# Editing a nanobody against a pyridoxamine 5'-phosphate oxidase domain protein

The target is a pyridoxamine 5'-phosphate oxidase N-terminal domain-containing protein from unclassified Chloroflexota.

Target sequence: MSDAEKREEFLKQGNVAVLATVDTKGRAHAAPIWYLYEGGQFIMATGRGSQKHKNVEAHPDVTLVVDDRTVPYYAVMARGRVEIGPRLTEEERTRMAVRYLGEELGRTYIARTQGENSVSIRLRPRKIIEYSGRAGRREGG

Starting nanobody, numbered sequentially along the chain: QVQLVESGGGLVQPGRSLRLSCAASGYTISNSQLAWYRQAPGKQRELVASILPNGLELYADSVKGRFTISRDNGKNTVYLQMNSLKPEDTAVYYCNVNGRGYWGQGTQVTVSS

Co-folded model of the target and the binder:
């Protein structure tokens, strides 16, 4: 399996990601976030007026980190400029929730968040950086 | 290395309660998505409870109102309080962090008269 295929498989596994943003005072912020990875794009959502929303509205250049915190460690850091858009469609919301929670709890999540006021955050990375312990780099340390 | 060690299972009569614990080492559970799964003989492992990083608690219909997931970040431990146990709750119970990670041996819960 090629390195690109391994990365794609990893990104589809649904590890909870960290979205790194900058606030209006230039301070770093990092918060957990769910994502869908489709067509080379990371699709996310956040509450309207949340800290994530305010930060990306002011500073749309972000880093999204998806990692496996078990040995051997692996991480993908996707960097780029996000686009803020309307609330995810019901179909997108359902795919995301089912991916992270499975069918039953995903449906419960969707029902309990039906009225949420949210925006979408979409990232097509300009740069992807990987850390891979499997690529032989782990032999020394 | 991440280790998840489940405990608190046992044999109990229907209607009784058990509290399961999952102690994590090699990994800090704060700000993680936490979950309990169970697997009965001959069945697929199923998600029964999850607590999201924002604190939202989700439960399978079969356990709603009877089971409560919680965490103690100071002890790096996640709990499952199981009340009003039924024979259908008989299974090996596993905890999980962030939808991936190690599966320990689990802890057996048997509900039988």
């Amino acid at each position: 399996m090629s390195d690109a295929e391994k990365r794609e498989e990893f990104l589809k596994q649904g590890n909870v990601a960290v979205l790194a943003t900058v606030d209006t005072k230039g301070r770093a912020h990092a918060a957990p976030i769910w994502y869908l990875y489709e067509g080379g794009q990371f699709i996310m959502a956040t509450g309207r007026g949340s800290q994530k929303h305010k930060n990306v509205e002011a500073h749309p250049d972000v880093t999204l980190v998806v990692d496996d915190r078990t040995v051997p460690y692996y991480a993908v850091m996707a960097r780029g400029r996000v686009e803020i858009g309307p609330r995810l469609t019901e179909e997108e919301r359902t795919r995301m929730a089912v991916r992270y929670l499975g069918e039953e709890l995903g449906r419960t999540y969707i029902a309990r968040t039906q009225g949420e006021n949210s925006v979408s955050i979409r990232l097509r990375p300009r740069k992807i950086i990987e850390y891979s312990g499997r690529a032989g780099r782990r032999e020394g340390g | 290395q991440v280790q998840l060690v489940e405990s608190g299972g046992g044999l109990v009569q229907p209607g009784r309660s058990l509290r399961l614990s999952c102690a994590a080492s090699g990994y800090t559970i704060s700000n993680s998505q936490l979950a309990w799964y169970r697997q009965a003989p001959g069945k697929q492992r199923e998600l029964v409870a999850s607590i999201l990083p924002n604190g939202l608690e989700l439960y399978a219909d079969s356990v709603k109102g009877r089971f409560t997931i919680s965490r103690d970040n100071g002890k790096n431990t996640v709990y499952l309080q199981m009340n009003s146990l039924k024979p259908e709750d008989t299974a090996v119970y596993y905890c999980n962090v962030n939808g991936r990670g190690y599966w320990g041996q689990g802890t057996q819960v048997t509900v039988s008269s």

All structures and outcomes here are computed predictions about the binding interface, and none is measured.

## Around the target's Trp34 and Arg69

What is the verdict on Leu52→Phe, in the binder's CDR2 loop?

Prediction: Detrimental. The mutant is expected to bind less well than the starting design, which remains the best design so far.

Leu52 rests against two aromatic residues of the target, Trp34 and Tyr109. With phenylalanine there, the binder has no reliably predicted position on the target. Both side chains are hydrophobic, so the likely difficulty is shape: a broad, rigid ring may not fit a space that suits leucine.

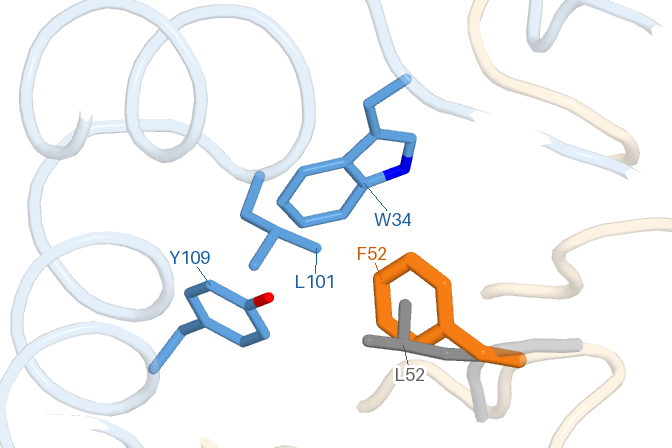
Leu52→Phe overlaid on the earlier pose near the target's Trp34, Leu101 and Tyr109, with the old side chain gray, the new one orange and target residues blue. Throughout, dashed lines are the polar contacts of just the one model drawn; a bond that most other predictions lack is treated as absent in the text.

Does Tyr27→Thr, in CDR1, make the nanobody a weaker binder?

Prediction: No, a stronger one. This mutant becomes the best design so far.

Tyr27 lies against the target's Arg69, whereas the smaller threonine only grazes it. The binder's Arg100, in CDR3, gains a hydrogen bond to the backbone of target Val16 and a salt bridge with target Asp67, although it also comes near the like charge of Arg69. Removing the bulky ring may let CDR3 settle differently, so an edit can help even as its own contact fades.

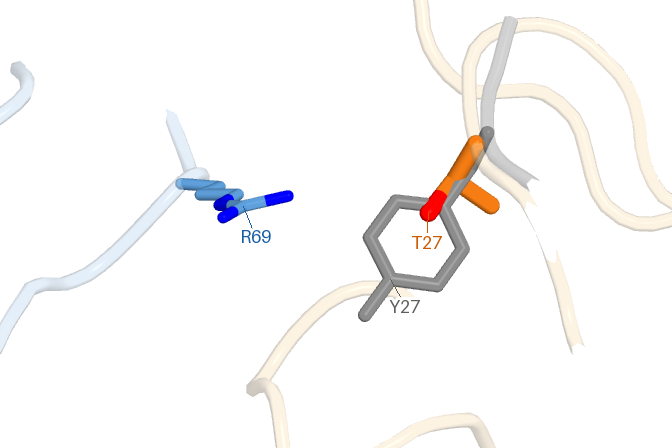
Tyr27→Thr beside the target's Arg69, with the earlier binder overlaid on the mutant's pose.

Is binding preserved, improved or reduced following Ser50→Arg in CDR2 together with Arg100→Asp in CDR3?

Prediction: Greatly reduced. Neither edit is kept.

Ser50 lightly touches the target's Leu101 and Leu105. The binder's Arg100 hydrogen-bonds to the backbones of target Val16 and Asp67 and pairs with the charge of Asp67. The mutant yields no dependable model of the complex. One edit puts a long, charged side chain beside two leucines, and the other turns a salt bridge into a possible repulsion. Either could be responsible, and this mutant cannot separate them.

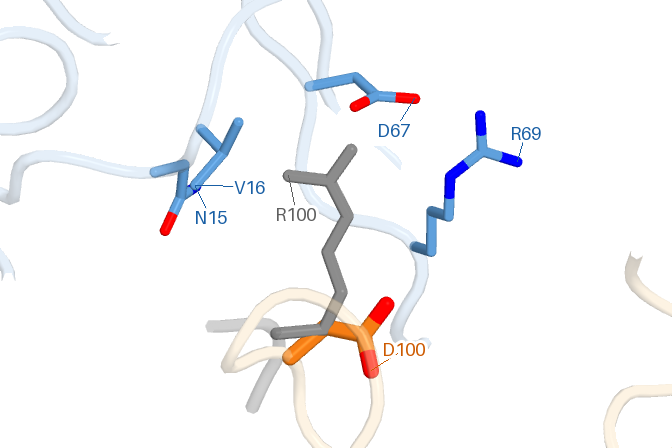
The Arg100→Asp edit with the target's Asn15, Val16, Asp67 and Arg69.

Should I expect Gln33→Met, in CDR1, to boost binding?

Prediction: No, expect a steep decline. Gln33 stays.

The binder's Gln33 hydrogen-bonds to the target's Trp34. Methionine is similar in size but lacks the amide that donates and accepts hydrogen bonds, and with it the binder's placement becomes uncertain. This suggests that the site needs a well-placed polar group as well as a side chain that fills the space.

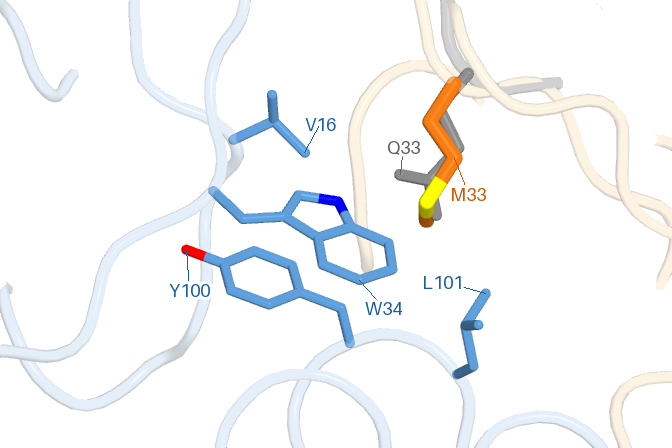
Gln33→Met among the target's Val16, Trp34, Tyr100 and Leu101.

## CDR3 and CDR1 along the target's loops and strands

What is the verdict on Arg100→Asn combined with Tyr102→Val, both in CDR3?

Prediction: Beneficial. Both edits join Thr27 in the best design so far.

Asn100 gives up the arginine's backbone hydrogen bonds and its salt bridge with target Asp67, and only brushes the target's Asn15 and Arg69. It also removes the positive charge that sat near Arg69. At binder position 102, tyrosine leans on target Thr70, while valine leans on Arg69. Relief of repulsion or a better fit for the smaller side chains could explain the gain, but neither edit can be credited alone.

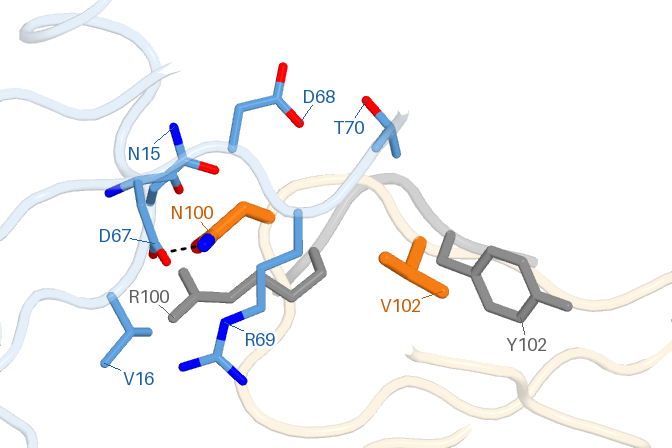
Arg100→Asn and Tyr102→Val near the target's Asn15, Val16 and Asp67 through Thr70.

Does Asn31→Val, in CDR1, weaken binding?

Prediction: Yes, by a large margin. The edit is dropped.

The binder's Asn31 makes only glancing contact with the target's Pro32. A hydrophobic valine might seem a good partner for proline, yet the mutant has no trustworthy pose. So slight a contact does not explain the loss. Asparagine may support a shape of CDR1 that valine, branched close to the backbone, adopts less easily.

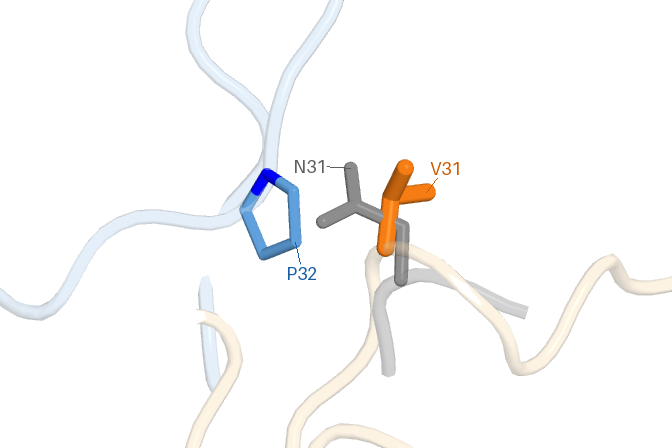
Asn31→Val next to the target's Pro32.

Is binding preserved, improved or reduced following Asn100→Asp in CDR3?

Prediction: Sharply reduced. The best design so far keeps Asn100.

Asn100 sits lightly against the target's Asn15 and Arg69. Aspartate has almost the same shape but carries a negative charge, and the complex can no longer be modelled with confidence. The target's Asp67 and Asp68 are close by, so repulsion is a plausible cause, despite the positive Arg69. Here aspartate is unfavorable without any accompanying edit at position 50.

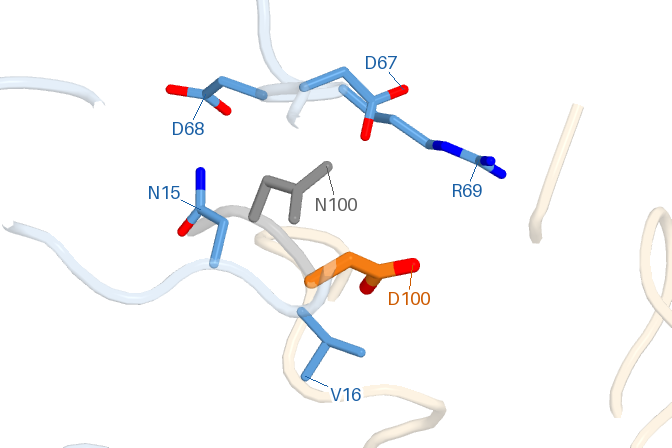
Asn100→Asp with the target's Asn15, Val16, Asp67, Asp68 and Arg69.

Should I expect Gly99→Asn, in CDR3, to boost binding?

Prediction: Yes, a large boost is likely. The mutant becomes the best design so far, now carrying Thr27, Asn99, Asn100 and Val102.

The binder's Gly99 has no side chain and scarcely meets the target's Asn15. Asparagine forms a hydrogen bond to the backbone of target Gly14. Other contacts appear too: binder Asn31 settles against target Pro32, Gln33 bonds to the backbone of target Tyr100, and binder Asn100 bonds to the backbone of Arg69. A short amide suits exposed backbone, and this new anchor may help seat both CDR3 and CDR1.

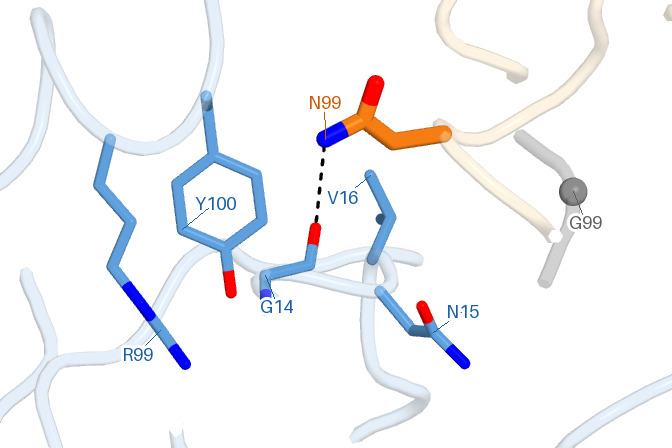
Gly99→Asn near the target's Gly14, Asn15, Val16, Arg99 and Tyr100, with the earlier binder overlaid on the mutant's pose.

## The target's helical face and its neighboring loops

What is the verdict on Leu56→Glu in CDR2 with Val102→Gly in CDR3?

Prediction: Strongly detrimental. Both edits are discarded.

Leu56 lies against the target's Tyr109 and Arg112. Glutamate could in principle pair with the arginine, but it hardly reaches it and loses Tyr109. Val102 covers target Arg69 and Thr70, whereas glycine retains only a faint touch on Thr70.

The binder also loses packing between its Asn31 and target Pro32, its Leu52 and Trp34, and its Leu58 and Thr108. It gains a backbone hydrogen bond from its Gln1 to target Tyr73. Lost nonpolar contact probably outweighs that bond, though the share of each edit is unknown.

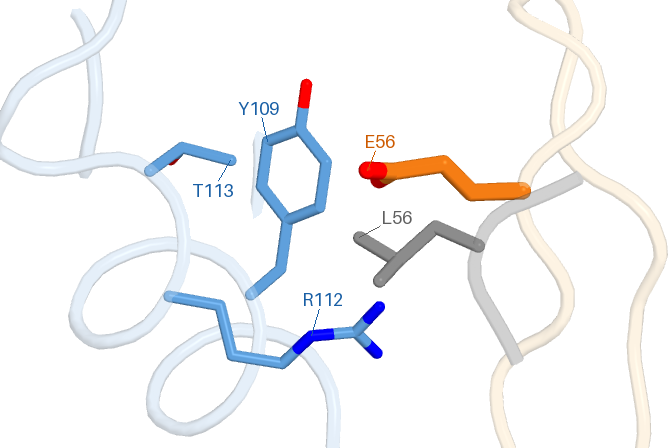
The Leu56→Glu edit beside the target's Tyr109, Arg112 and Thr113.

Does Gln33→Asp in CDR1, paired with Asn100→Leu in CDR3, make this a weaker binder?

Prediction: Yes, much weaker. The best design so far is unchanged.

Gln33 now rests on the target's Val16 and hydrogen-bonds to both Trp34 and the backbone of Tyr100. The binder's Asn100 lies against target Arg69 and bonds to the backbones of Asp67 and Arg69. No convincing pose emerges for the mutant. Aspartate is shorter than glutamine and cannot donate a side-chain hydrogen bond, while leucine's side chain forms none at all. Either change could disturb these polar contacts.

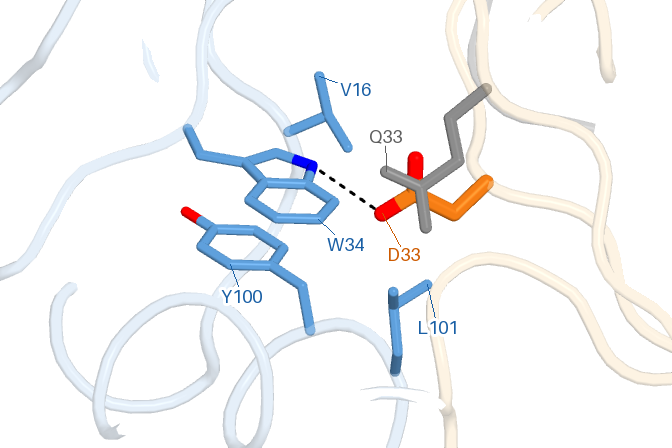
The Gln33→Asp edit among the target's Val16, Trp34, Tyr100 and Leu101.

Is binding preserved, improved or reduced following Leu58→Phe in CDR2?

Prediction: Heavily reduced. Leu58 is retained.

The binder's Leu58 nestles among four helical residues of the target: Leu101, Leu105, Thr108 and Tyr109. With phenylalanine, the binder finds no well-defined position. As at position 52, the patch appears to suit leucine closely, leaving little room for an aromatic ring.

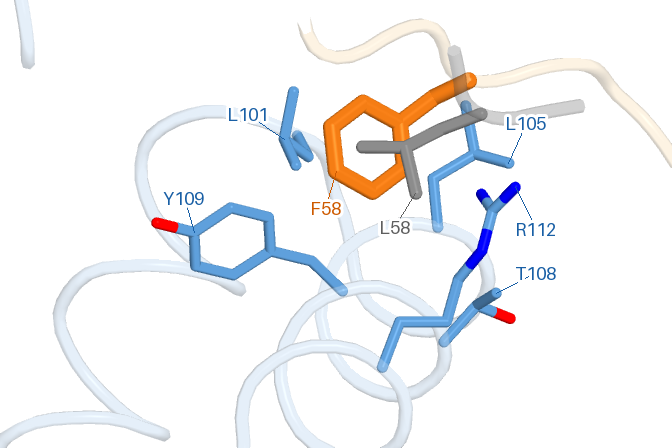
Leu58→Phe with the target's Leu101, Leu105, Thr108, Tyr109 and Arg112.

Should I expect Leu58→Arg plus Tyr59→Arg, both in CDR2, to boost binding?

Prediction: No, expect a major decline. Neither edit is carried forward.

Leu58 fills the largely hydrophobic patch just described, while Tyr59 only skims the target's Leu105. The modelled complex becomes unreliable with the two arginines. Burying a charge at position 58 is likely to be costly, and the target's Arg112 is a nearby like charge. The effect of the edit at position 59 cannot be separated out.

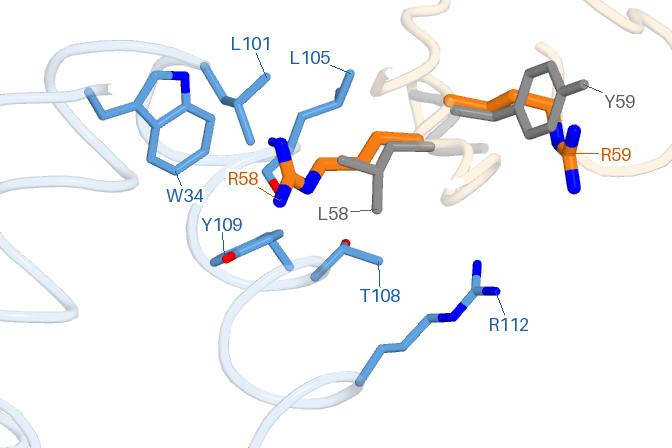
Leu58→Arg and Tyr59→Arg overlaid on the earlier pose, with the target's Trp34, Leu101, Leu105, Thr108, Tyr109 and Arg112.

What is the verdict on Tyr59→Trp, in CDR2?

Prediction: Detrimental. The best design so far keeps its tyrosine.

Tyr59 has marginal contact with the target's Leu105, and tryptophan has equally marginal contact with Leu105 and Arg112. The larger ring therefore adds no substantial packing. These contacts do not show why predicted binding falls.

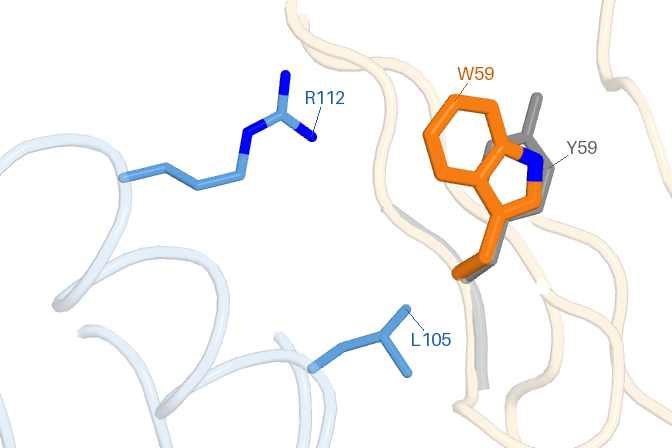
Tyr59→Trp near the target's Leu105 and Arg112.

Does Gln33→Phe in CDR1, together with Asn98→Asp in CDR3, weaken binding?

Prediction: Yes, greatly. Both edits are set aside.

Phenylalanine lies against the target's Val16, Pro32 and Trp34, but loses glutamine's hydrogen bonds to Trp34 and the Tyr100 backbone. The binder's Asn98 both packs against target Val16 and forms a backbone-to-backbone hydrogen bond with it, and aspartate keeps only the packing. Binder Asn31 also leaves Pro32, and binder Asn100 loses its bond to the Arg69 backbone.

The extra hydrophobic contact does not appear to compensate for the missing hydrogen bonds. That agrees with the methionine result at position 33, although Asp98 may contribute too.

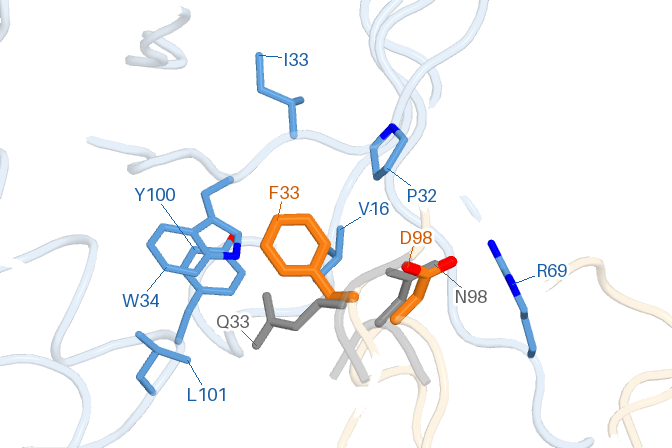
Gln33→Phe and Asn98→Asp with target residues including Val16, Pro32, Trp34, Arg69 and Tyr100.

Is binding preserved, improved or reduced following Leu56→Gly in CDR2?

Prediction: Substantially reduced. Leu56 stays.

Glycine removes the side chain that covers the target's Tyr109 and Arg112, and the mutant cannot be placed on the target with any certainty. Leucine can pack against both an aromatic ring and the hydrocarbon part of an arginine. Losing that packing is a likely cause, consistent with the mutant containing Glu56, and glycine may also loosen the loop.

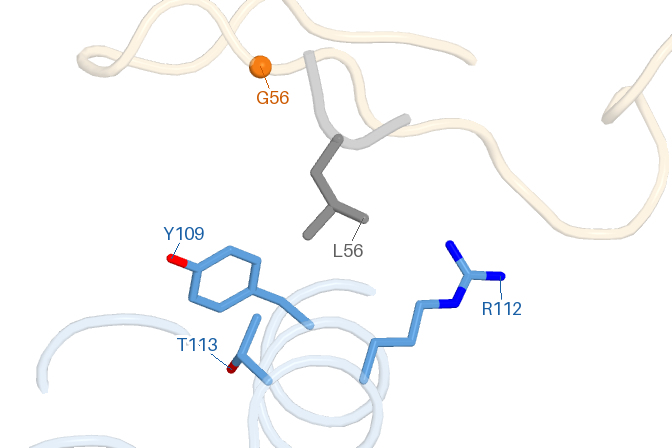
Leu56→Gly beside the target's Tyr109, Arg112 and Thr113.

Should I expect Leu58→Ile in CDR2 with Gly101→Asn in CDR3 to boost binding?

Prediction: No, expect a large drop. The pair is not adopted.

Isoleucine keeps leucine's contacts with the target's Leu105, Thr108 and Tyr109 but loses target Leu101. At binder position 101, glycine and asparagine both just graze target Thr70. The binder's Leu52 gains contact with target Leu101, and its Pro53 with Trp34, while Asn31 loses Pro32 and Gln33 loses its bond to the Tyr100 backbone.

The binder seems to shift slightly on the target. Isoleucine's different branching or the loss of a flexible glycine in CDR3 could each be the cause.

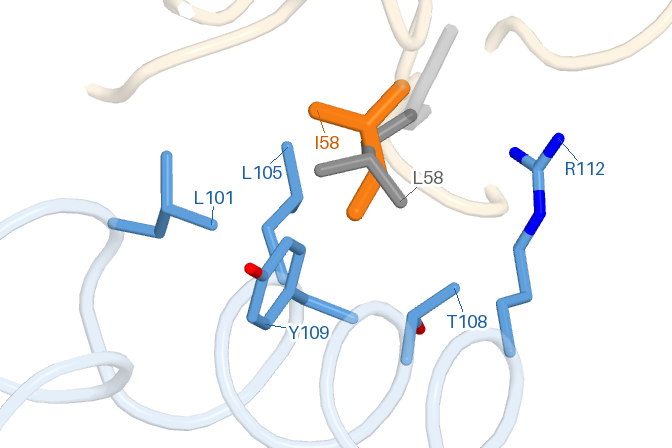
The Leu58→Ile edit with the target's Leu101, Leu105, Thr108, Tyr109 and Arg112.

## Beside the target's Asp67 and Leu105

What is the verdict on Asn100→Gly, in CDR3?

Prediction: Neutral. Expected binding is about the same, and the best design so far keeps Asn100.

The binder's Asn100 bonds to the backbones of target Asp67 and Arg69 and rests on Arg69, while glycine makes no consistent contact. Those interactions apparently add little net benefit, perhaps because they only replace bonds to water. Taken with the aspartate result, this suggests that avoiding negative charge matters more here than making contacts.

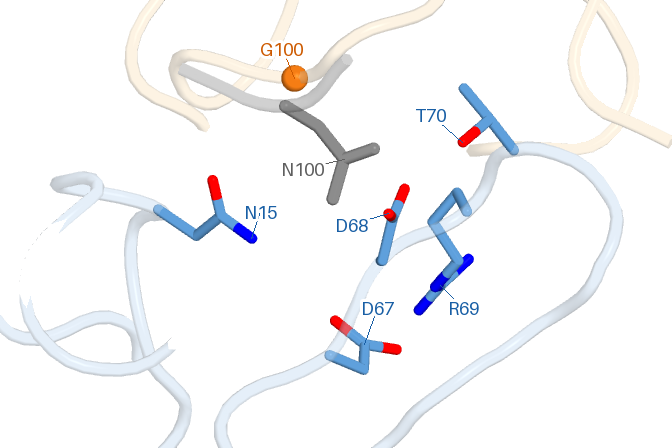
Asn100→Gly near the target's Asn15, Asp67, Asp68, Arg69 and Thr70.

Does Ser50→Ala, in CDR2, make the nanobody a weaker binder?

Prediction: No, binding is essentially unchanged. Ser50 is kept.

Serine and alanine both make slight contact with the target's Leu101 and Leu105, so the serine hydroxyl seems dispensable. Both are small, which may be what this position needs, although the bulky arginine appears only alongside another edit.

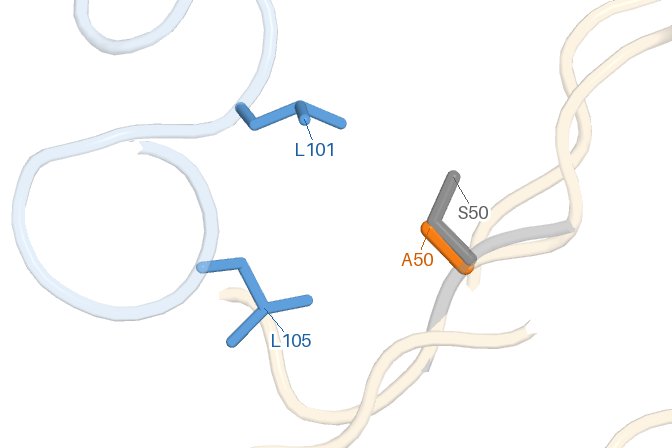
Ser50→Ala beside the target's Leu101 and Leu105.

## What this target wants from a binder

The best design overall carries Tyr27→Thr, Gly99→Asn, Arg100→Asn and Tyr102→Val. It has a confidently modelled interface and is predicted to bind far better than the starting nanobody.

Final sequence: QVQLVESGGGLVQPGRSLRLSCAASGTTISNSQLAWYRQAPGKQRELVASILPNGLELYADSVKGRFTISRDNGKNTVYLQMNSLKPEDTAVYYCNVNNNGVWGQGTQVTVSS

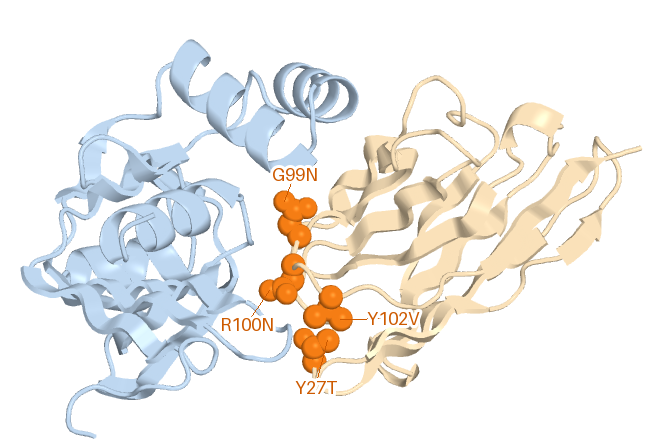
The whole final complex, with the target pale blue, the binder pale orange and the side chains that differ from the start as orange spheres.

On the target's helical face and the adjoining Trp34, the predictions favor leucines at binder positions 52, 56 and 58. Together with framework Leu47, these cover the target's Trp34, Leu101, Leu105, Thr108, Tyr109 and Arg112. Backbone hydrogen bonds from binder Glu57 to Arg112 and from binder Asp61 to Glu104 complete this side.

Around the target's Gly14, Val16, Pro32 and Trp34, the predictions favor amide side chains. Binder Gln33 bonds to Trp34 and the Tyr100 backbone, Asn99 bonds to the Gly14 backbone, and Asn31 rests on Pro32. Asn98 adds a backbone pairing with Val16. Near the target's Arg69, they favor threonine over tyrosine at binder position 27 and a small, uncharged residue at 100. Val102 packs there too, though its benefit is seen only together with Asn100. Position 50 accepts serine or alanine.

The predictions argue against phenylalanine at binder positions 52 and 58, stripping the side chain from 56, replacing the amides at 31 or 33 with hydrophobic groups, tryptophan at 59, and a negative charge at 100.